A binder at this site had to cover exposed aromatic and methionine side chains while accommodating the charged and polar groups among them. The surface, formed by helices and their adjoining loops, belonged to a helix-turn-helix DNA binding domain protein from Paracoccus.

Target sequence: MSFQNNVFQPGAILHEVIAGAMRSRGTTLHEWCKDKGVAWSTVRQVTFGMSAGPRSQGLLDHLIEDAGREVVTAAYRVRMDAEAQKLAQTTKVAA

Starting antibody Fv: VH: QVQLVQSGAEVKKPGASVKVSCKASGYTFTKYFMVWVRQAPGQGLEWMGDLDPEDGDTFYSENFKGRVTMTRDTSTSTVYMELSSLRSEDTAVYYCARDDDKLPDSYHWGQGTLVTVSS VL: DIQMTQSPSSLSASVGDRVTITCQASQDIEGNLSWYQQKPGKAPKLLIYYTDDLEDGVPSRFSGSGSGQDYTLTISSLQPEDFATYYCLQMEGEKPTFGQGTKLEIK

The two are predicted to dock like this:
């Protein structure tokens, strides 16, 4: 089991980050699926956290590695910070 | 040729359970997720949940969570959907479907199983 | 959840007509949209996947277009066998969701 996958919480943010990282490398998740012989629904289910068994964890690790782990990590942190900032600003009373 | 053959129609009373089977052939059973979708009379299609036949992992729609159980038997290439605590609004045709290898996901569908819930 | 809204909910048309059916998603679905045809008592049949890719064996009078949130199915010259209910399906989001359907009837 890859320890790195425990840092990322599957869901919409992680899905979008992985998809964006693939695009920044000049490809797409769609093209990655074609190249690897993996059905799109499998990738969707794994990145959204709908399937979390050992095969799904292994696939998620391969996705993050192929998208670029350093890029995914940096983008994920930025997205999580942005969402936390939005939440903090939403709860503040406007002056 | 991908084939999904479902069990026959069922008539149930409110409060009972139903278990619908879906036997797959013509492809590697464990390679693709299997989904269940239902359609109430005169209504649209409603996704119920997915099953990964490789390890039996499942993900259910919140509308059915707590009442639906999906399982599989790899030795017979068969998936099962069991819906408990049946109500009259559960009357529907229940379809199993498998992803096509074309993208985005497209489904190969079973023939459907009518489940009628009446007192 | 991504909601799919089809328009119109029903449509009457004559053989030979050009027909358009639209689906609007509640958020960008990046082209991950399929179109299905369903006749009474039958399972849905795939027509078009990934916005505009025609399924093998589907007549070329069927075509798809769109991007982002807005997608269209077009039948260029309606044939008698095309009277059915049409559904769109998105698979981009966490849960697959269908449009509510468009019933195409003979005028």
């Amino acid at each position: 089991m890859s320890f790195q996958n425990n840092v990322f919480q599957p869901g919409a943010i992680l899905h979008e980050v992985i998809a964006g990282a693939m695009r920044s490398r000049g490809t797409t998740l769609h093209e990655w699926c074609k190249d690897k012989g993996v059905a799109w629904s499998t990738v969707r289910q794994v990145t959204f956290g709908m399937s979390a068994g050992p095969r799904s964890q292994g696939l998620l690790d391969h996705l993050i590695e192929d998208a670029g782990r350093e890029v995914v990590t940096a983008a994920y942190r930025v997205r999580m910070d942005a969402e936390a900032q939005k939440l903090a600003q939403t709860t503040k009373v406007a002056a | 040729q991908v084939q999904l053959v479902q069990s026959g129609a069922e008539v149930k009373k409110p409060g009972a359970s139903v278990k619908v089977s879906c036997k797959a052939s013509g492809y590697t059973f464990t390679k693709y997720f299997m989904v269940w979708v239902r359609q109430a009379p005169g209504q649209g299609l409603e996704w119920m949940g997915d099953l990964d036949p490789e390890d039996g992992d499942t993900f259910y729609s919140e509308n059915f969570k707590g009442r639906v159980t999906m399982t599989r038997d790899t030795s017979t290439s068969t998936v099962y959907m069991e819906l408990s605590s049946l109500r009259s609004e559960d009357t529907a045709v229940y379809y199993c479907a498998r992803d096509d290898d074309k993208l985005p996901d497209s489904y190969h569908w079973g023939q459907g199983t009518l489940v009628t819930v009446s007192s | 959840d991504i909601q799919m809204t089809q328009s119109p909910s029903s449509l009457s048309a004559s053989v030979g007509d050009r027909v358009t059916i639209t689906c609007q998603a509640s958020q960008d679905i990046e082209g991950n949209l399929s179109w299905y045809q369903q006749k009474p008592g039958k399972a849905p049949k795939l027509l078009i996947y990934y916005t505009d890719d025609l399924e093998d064996g589907v007549p070329s009078r069927f075509s798809g277009s769109g991007s982002g949130q807005d997608y269209t199915l077009t039948i260029s010259s309606l044939q008698p066998e095309d009277f059915a209910t049409y559904y769109c399906l998105q698979m981009e989001g966490e849960k697959p969701t269908f449009g509510q359907g468009t019933k195409l009837e003979i005028k």

All structures and binding effects here, however plausible, were computed rather than measured. Each step altered the template, meaning the best design so far. Numbering is sequential along each chain; antibody residues are marked VH or VL, and unmarked residues are the target's.

## Step 1: Three VH positions

With VH aspartate 52 changed to threonine, VH leucine 103 to glutamine and VH aspartate 105 to asparagine, the antibody was predicted to bind less readily. The original residues had, respectively, formed a salt bridge with Arg55, touched His30, and engaged Trp40 and Ser41. The variant could not be placed reliably, leaving the cause unclear.

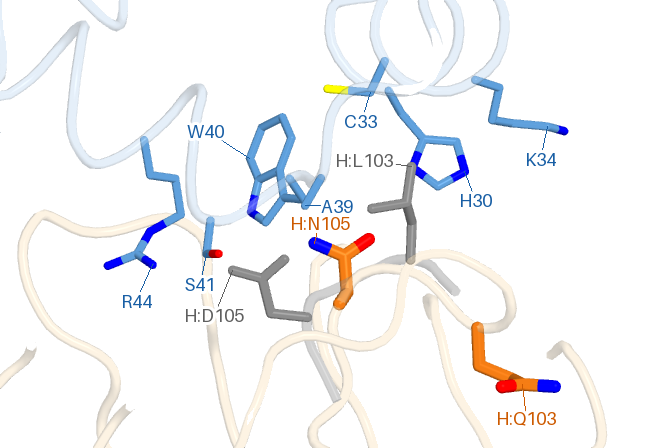
VH leucine 103 to glutamine and VH aspartate 105 to asparagine near His30, Trp40 and Ser41, with old side chains gray, new ones orange and target residues blue. These views use one predicted model apiece and draw its polar contacts as dashes; some don't hold up in repeat predictions, and the text doesn't count them.

## Step 2: VH 59 and VL 32

Changing VH phenylalanine 59 to threonine and VL asparagine 32 to tyrosine seemed to do nothing for predicted binding. The tyrosine kept the Trp40 contact and added packing and a hydrogen bond at His30, but the threonine only grazed Met50, and the Arg55 salt bridge disappeared. Gains and losses may have cancelled, and the template stayed.

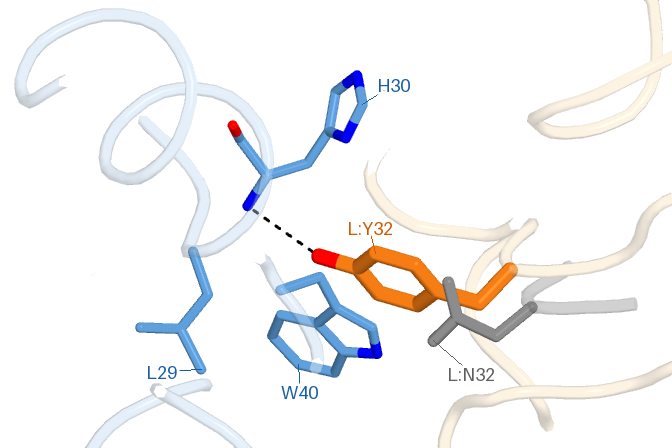
VL asparagine 32 to tyrosine, beside His30 and Trp40.

## Step 3: VH 57, VH 106 and VL 96

For the variant taking VH aspartate 57 to asparagine, VH serine 106 to phenylalanine and VL proline 96 to leucine, the modelled interface bound better. Leucine rested against Arg44, which proline had scarcely reached. The asparagine lost a hydrogen bond to the Ala52 backbone, and the phenylalanine made no lasting contact. Better packing plausibly contributed, though no substitution was isolated. All three entered the template.

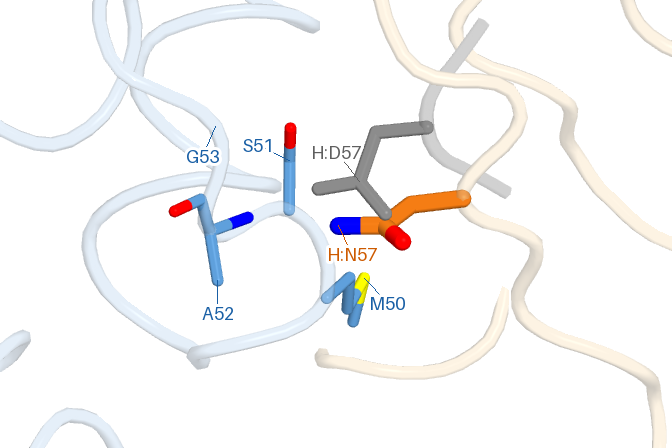
VH aspartate 57 to asparagine, near Met50, Ser51 and Ala52.

## Step 4: The third VL loop

After VL glutamate 94 went to glutamine and VL leucine 96 to lysine, the antibody was expected to bind far less readily. Both original residues had contacted Arg44. A lysine might repel that arginine, but no dependable structure emerged to show it.

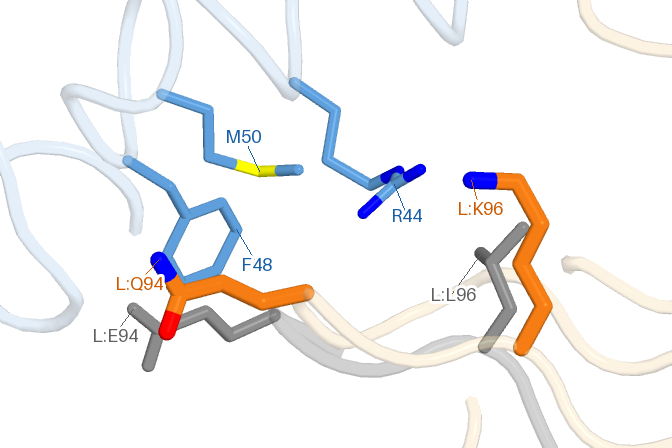
VL glutamate 94 to glutamine and VL leucine 96 to lysine, near Arg44 and Phe48.

## Step 5: VH 33, VH 55 and VL 96

Changing VH phenylalanine 33 to leucine, VH aspartate 55 to serine and VL leucine 96 to methionine appeared to hurt predicted binding. VH Leu33 still touched Gln45 but traded Ser51 for Ser41, while the methionine stayed against Arg44. The serine lost touch with the Ser51 loop and the Arg55 salt bridge vanished, suggesting a looser hold there.

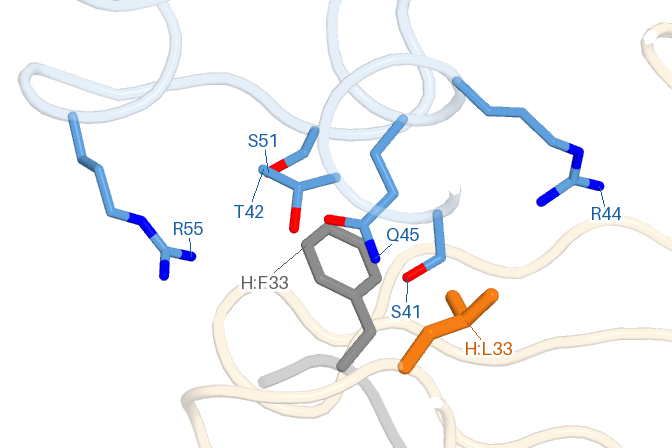
VH phenylalanine 33 to leucine, among Ser41, Gln45 and Ser51.

## Step 6: VH 99 and VL 94

For the variant taking VH aspartate 99 to serine and VL glutamate 94 to alanine, computed binding was better. Alanine preserved the Phe48 packing and the hydrogen bond to Arg44, which came from the antibody's backbone and needed no glutamate. The serine gave up a hydrogen bond to Ser41, and the Arg55 salt bridge was lost, so contacts did not explain the gain. Perhaps fewer carboxylates had to shed water. Both substitutions were kept.

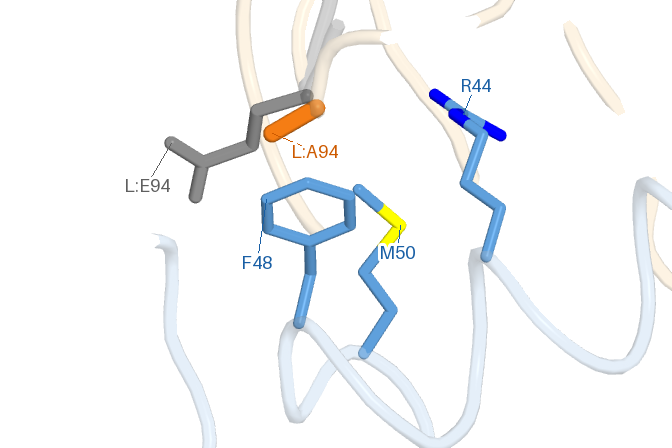
VL glutamate 94 to alanine, beside Arg44 and Phe48.

## Step 7: VH 99 and VL 53

With VH serine 99 changed to threonine and VL aspartate 53 to tyrosine, the antibody bound less readily in the prediction. Threonine leaned on Ser41, and tyrosine replaced a salt bridge to Lys34 with packing and a hydrogen bond. Either the lost charge pairing or threonine's extra bulk could have mattered.

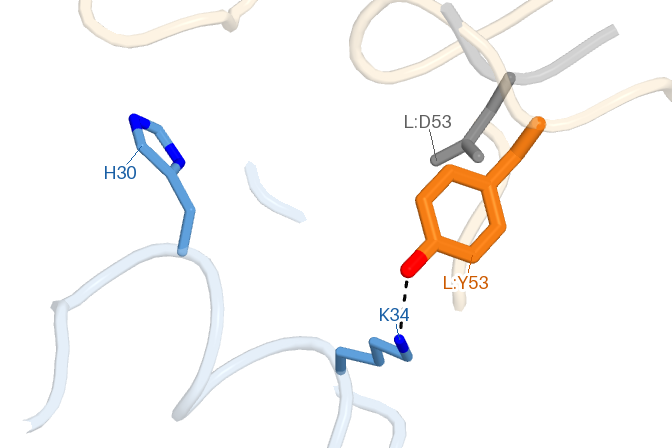
VL aspartate 53 to tyrosine, near His30 and Lys34.

## Step 8: Two serines in VL

Changing VL aspartate 53 to serine and VL alanine 94 to serine seemed to weaken modelled binding. VL Ser94 retained the Arg44 and Phe48 contacts, whereas VL Ser53 no longer reached Lys34. In this template, that lost salt bridge was the likelier cost.

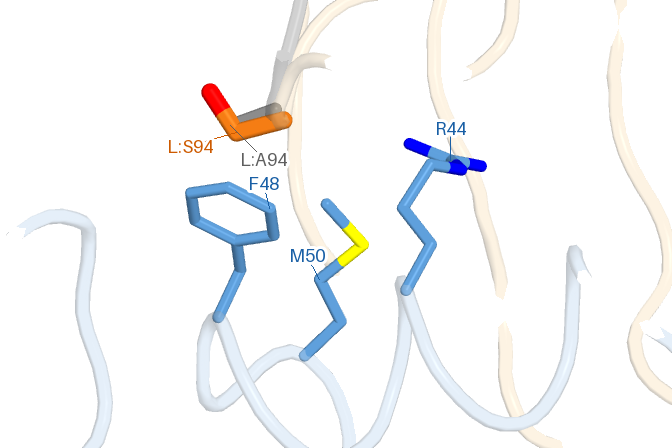
VL alanine 94 to serine, beside Arg44 and Phe48.

## Step 9: VH 55, VL 32 and VL 50

For the variant taking VH aspartate 55 to threonine, VL asparagine 32 to aspartate and VL tyrosine 50 to phenylalanine, predicted binding was far worse. The two VL residues had lain against Trp40 and His30. A carboxylate might be poorly solvated beside tryptophan, but without a trustworthy complex this remained conjecture.

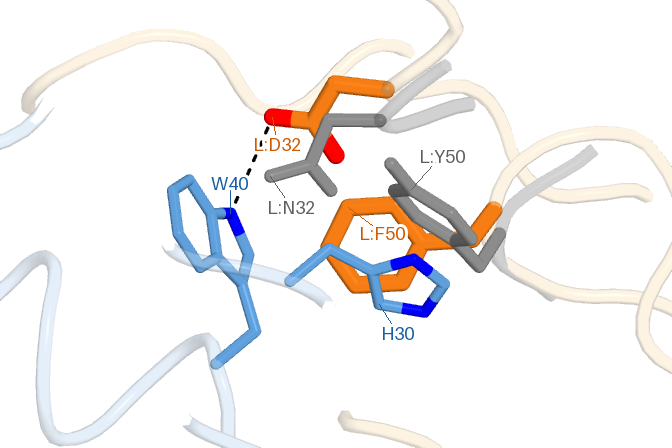
VL asparagine 32 to aspartate and VL tyrosine 50 to phenylalanine, near His30 and Trp40.

## Step 10: VH 103, VL 32 and VL 53

After VH leucine 103 went to asparagine, VL asparagine 32 to methionine and VL aspartate 53 to glutamate, the antibody was expected to bind as before. VH 103 remained peripheral, and glutamate preserved the Lys34 salt bridge. Methionine reached His30 as well as Trp40, but the set brought no net benefit and was dropped.

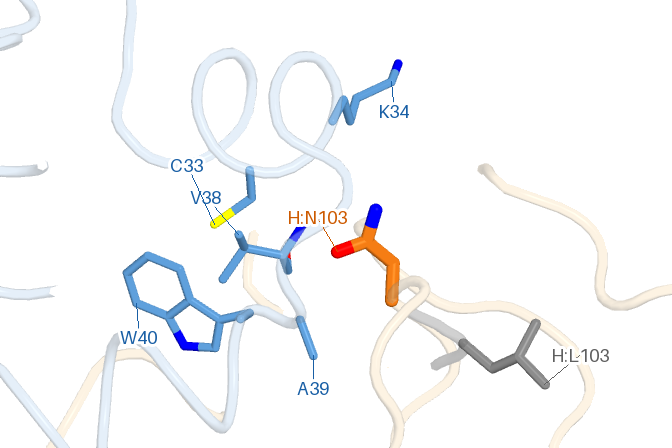
VH leucine 103 to asparagine, near Ala39 and Trp40.

## Step 11: VH 101 and VL 50

Changing VH aspartate 101 to serine and VL tyrosine 50 to isoleucine appeared to impair computed binding. A hydrogen bond between the backbones of VH 101 and Ala39 disappeared, and isoleucine merely brushed His30. Tyrosine's flat ring probably covered that histidine better than a short, branched chain could.

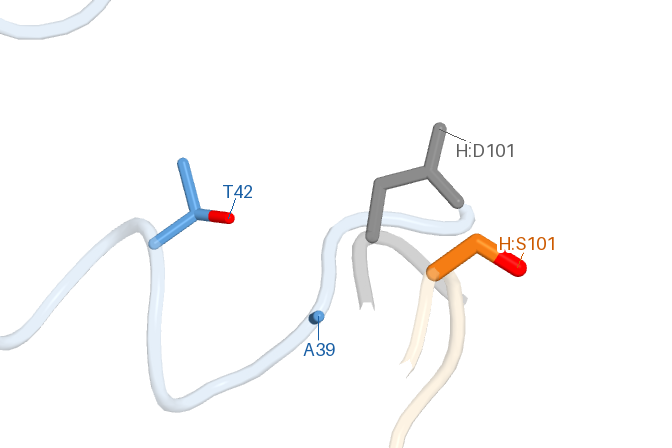
VH aspartate 101 to serine, beside Ala39 and Thr42.

## Step 12: Across the VH loops

For the variant taking VH phenylalanine 33 to histidine, VH phenylalanine 59 to threonine and VH leucine 103 to glycine, the interface was predicted to bind better. Histidine kept the Gln45 contact, added packing against Met50 and Ser51, and hydrogen-bonded to Ser51. A polar ring plausibly suited this mixed patch, though it was not tested alone. Threonine still met Met50, and glycine stayed marginal. The backbones of VH Asp100 and VL Gly93 gained hydrogen bonds to Ser41 and Arg44, respectively. Despite losing salt bridges to Arg44 and Lys34, this became the template.

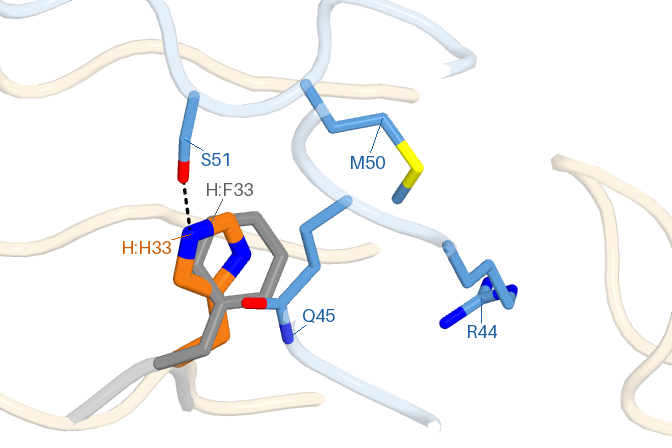
VH phenylalanine 33 to histidine, among Gln45, Met50 and Ser51.

## Step 13: VH 31, VH 99 and VL 94

With VH lysine 31 changed to histidine, VH serine 99 to phenylalanine and VL alanine 94 to tyrosine, the modelled antibody bound far less readily. VH 31 still only skimmed Arg55, while phenylalanine pressed on Ser41 and tyrosine reached Met50. However, hydrogen bonds from VH Asn57 to Gly49 and VH Asp100 to Ser41 broke, suggesting that added bulk displaced the loops.

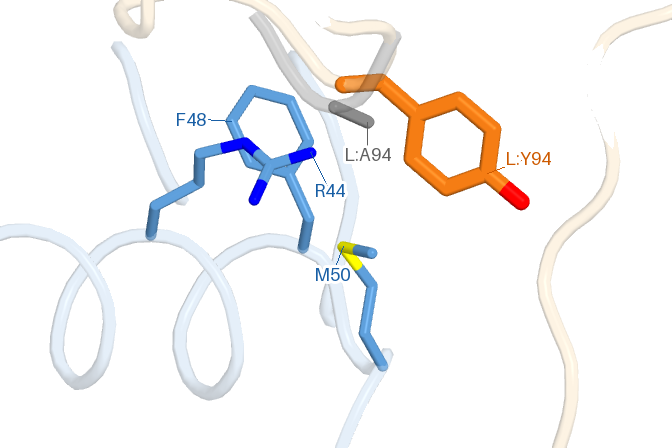
VL alanine 94 to tyrosine, beside Phe48 and Met50.

## Step 14: VH 101 and VL 94

Changing VH aspartate 101 to asparagine and VL alanine 94 to serine seemed to leave predicted binding unchanged. VH 101 remained in faint contact, and serine reproduced alanine's interactions with Arg44 and Phe48. Although VH Asp52 lost its hydrogen bond to Ser51, the pair appeared tolerated. The template stood.

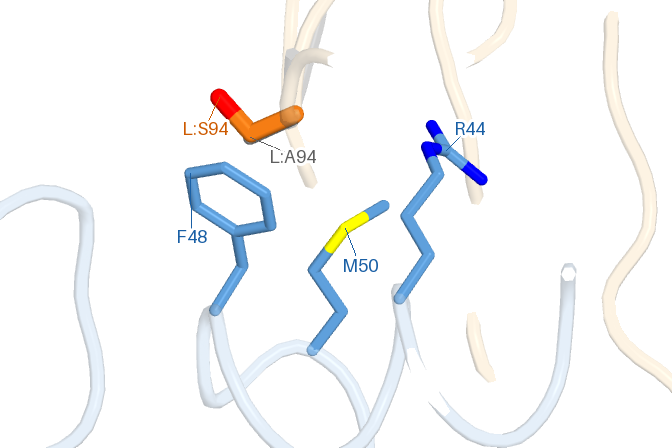
VL alanine 94 to serine, near Arg44, Phe48 and Met50.

## Step 15: VH 59 and VL 53

For the variant taking VH threonine 59 to serine and VL aspartate 53 to histidine, computed binding was far worse. Serine still touched Met50, and histidine, like aspartate, hardly met Lys34. The contacts did not explain this large drop.

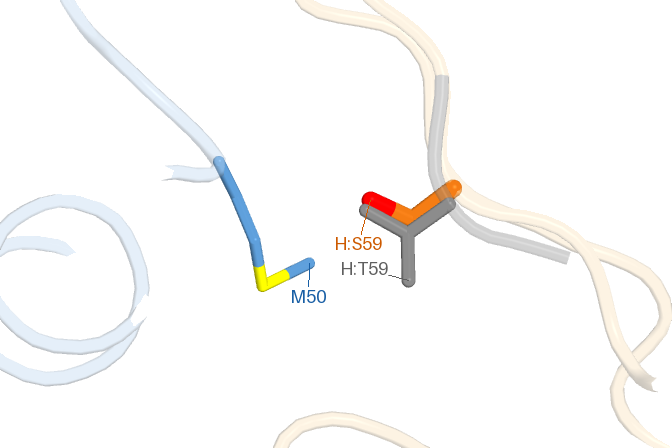
VH threonine 59 to serine, beside Met50.

## Step 16: Two longer acids

After VH aspartate 50 and VL aspartate 53 each went to glutamate, the antibody was predicted to bind as before. The longer side chains formed salt bridges with Arg44 and Lys34, respectively, but the cost of desolvating and immobilizing them may have offset the attraction. Neither was kept.

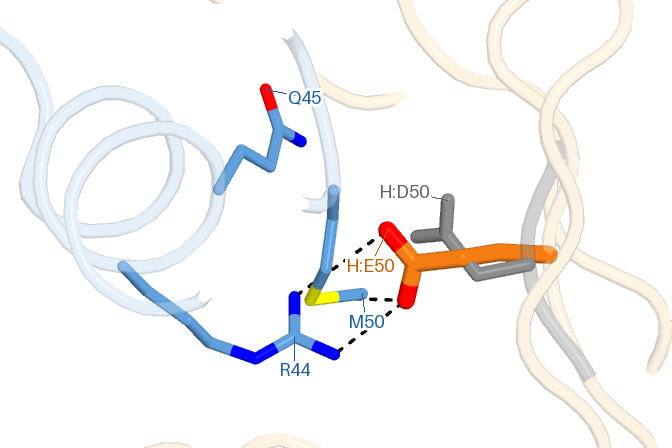
VH aspartate 50 to glutamate, near Arg44 and Met50.

## Step 17: Two leucines in VH

Changing VH aspartate 52 to leucine and VH aspartate 100 to leucine appeared to hurt modelled binding severely. Their hydrogen bonds to Ser51 and Ser41 disappeared, and VH His33 left Met50. New salt bridges to Arg44 and Arg55 did not compensate. Leucine probably fitted these polar surroundings poorly.

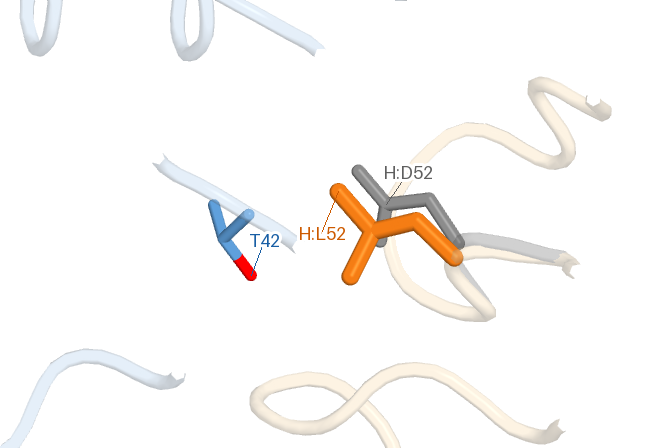
VH aspartate 52 to leucine near Thr42, with the old antibody overlaid on the new pose.

## Step 18: The first VL loop

For the variant taking VL glutamate 30 to arginine and VL asparagine 32 to tryptophan, predicted binding was better. The charge reversal exchanged a salt bridge with Arg23 for one with Glu16, while tryptophan's broad ring covered His30 as well as Trp40. Either could have outweighed the loss of the VH Asp52 bond to Ser51 and the approach of VL Glu92 to the like-charged Glu16. Both were kept.

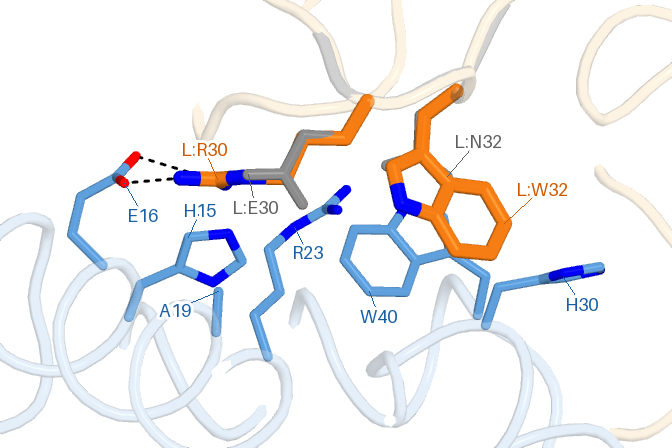
VL glutamate 30 to arginine and VL asparagine 32 to tryptophan, near Glu16, Arg23, His30 and Trp40.

## What the predictions favored

The best design combined steps 3, 6, 12 and 18 and was predicted to bind far better than the start, with a confidently modelled interface.

Final sequence: VH: QVQLVQSGAEVKKPGASVKVSCKASGYTFTKYHMVWVRQAPGQGLEWMGDLDPEDGNTTYSENFKGRVTMTRDTSTSTVYMELSSLRSEDTAVYYCARSDDKGPDFYHWGQGTLVTVSS VL: DIQMTQSPSSLSASVGDRVTITCQASQDIRGWLSWYQQKPGKAPKLLIYYTDDLEDGVPSRFSGSGSGQDYTLTISSLQPEDFATYYCLQMEGAKLTFGQGTKLEIK

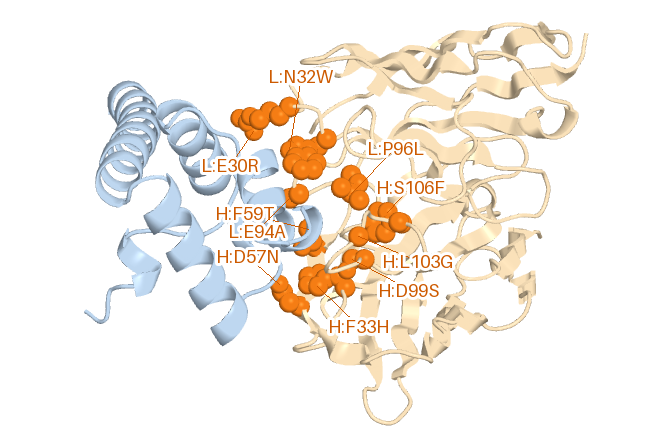
The final complex, with the target pale blue, the antibody pale orange and substituted side chains as orange spheres.

The predictions favored aromatic rings at VL 32 and VL 50 over the His30 and Trp40 patch, a polar ring at VH 33 beside Gln45 and Ser51, leucine at VL 96 against Arg44, and arginine at VL 30 facing Glu16. Polar side chains supplied hydrogen bonds, from VH Asn57 to the Gly49 and Met50 backbone and from VH Asp105 to Ser41. Because substitutions came in groups, these individual preferences remained inferences.

The antibody's backbone carried much of the rest, with VH 100 and 101 and VL 91, 93 and 94 bonding along the stretch from Ala39 to Arg44. Small, neutral residues at VH 99 and VL 94 suited that arrangement. The predictions disfavored combinations with bulky rings at those two positions, lysine at VL 96, aspartate at VL 32, or leucines at VH 52 and 100, and they did not reward extra salt bridges alone.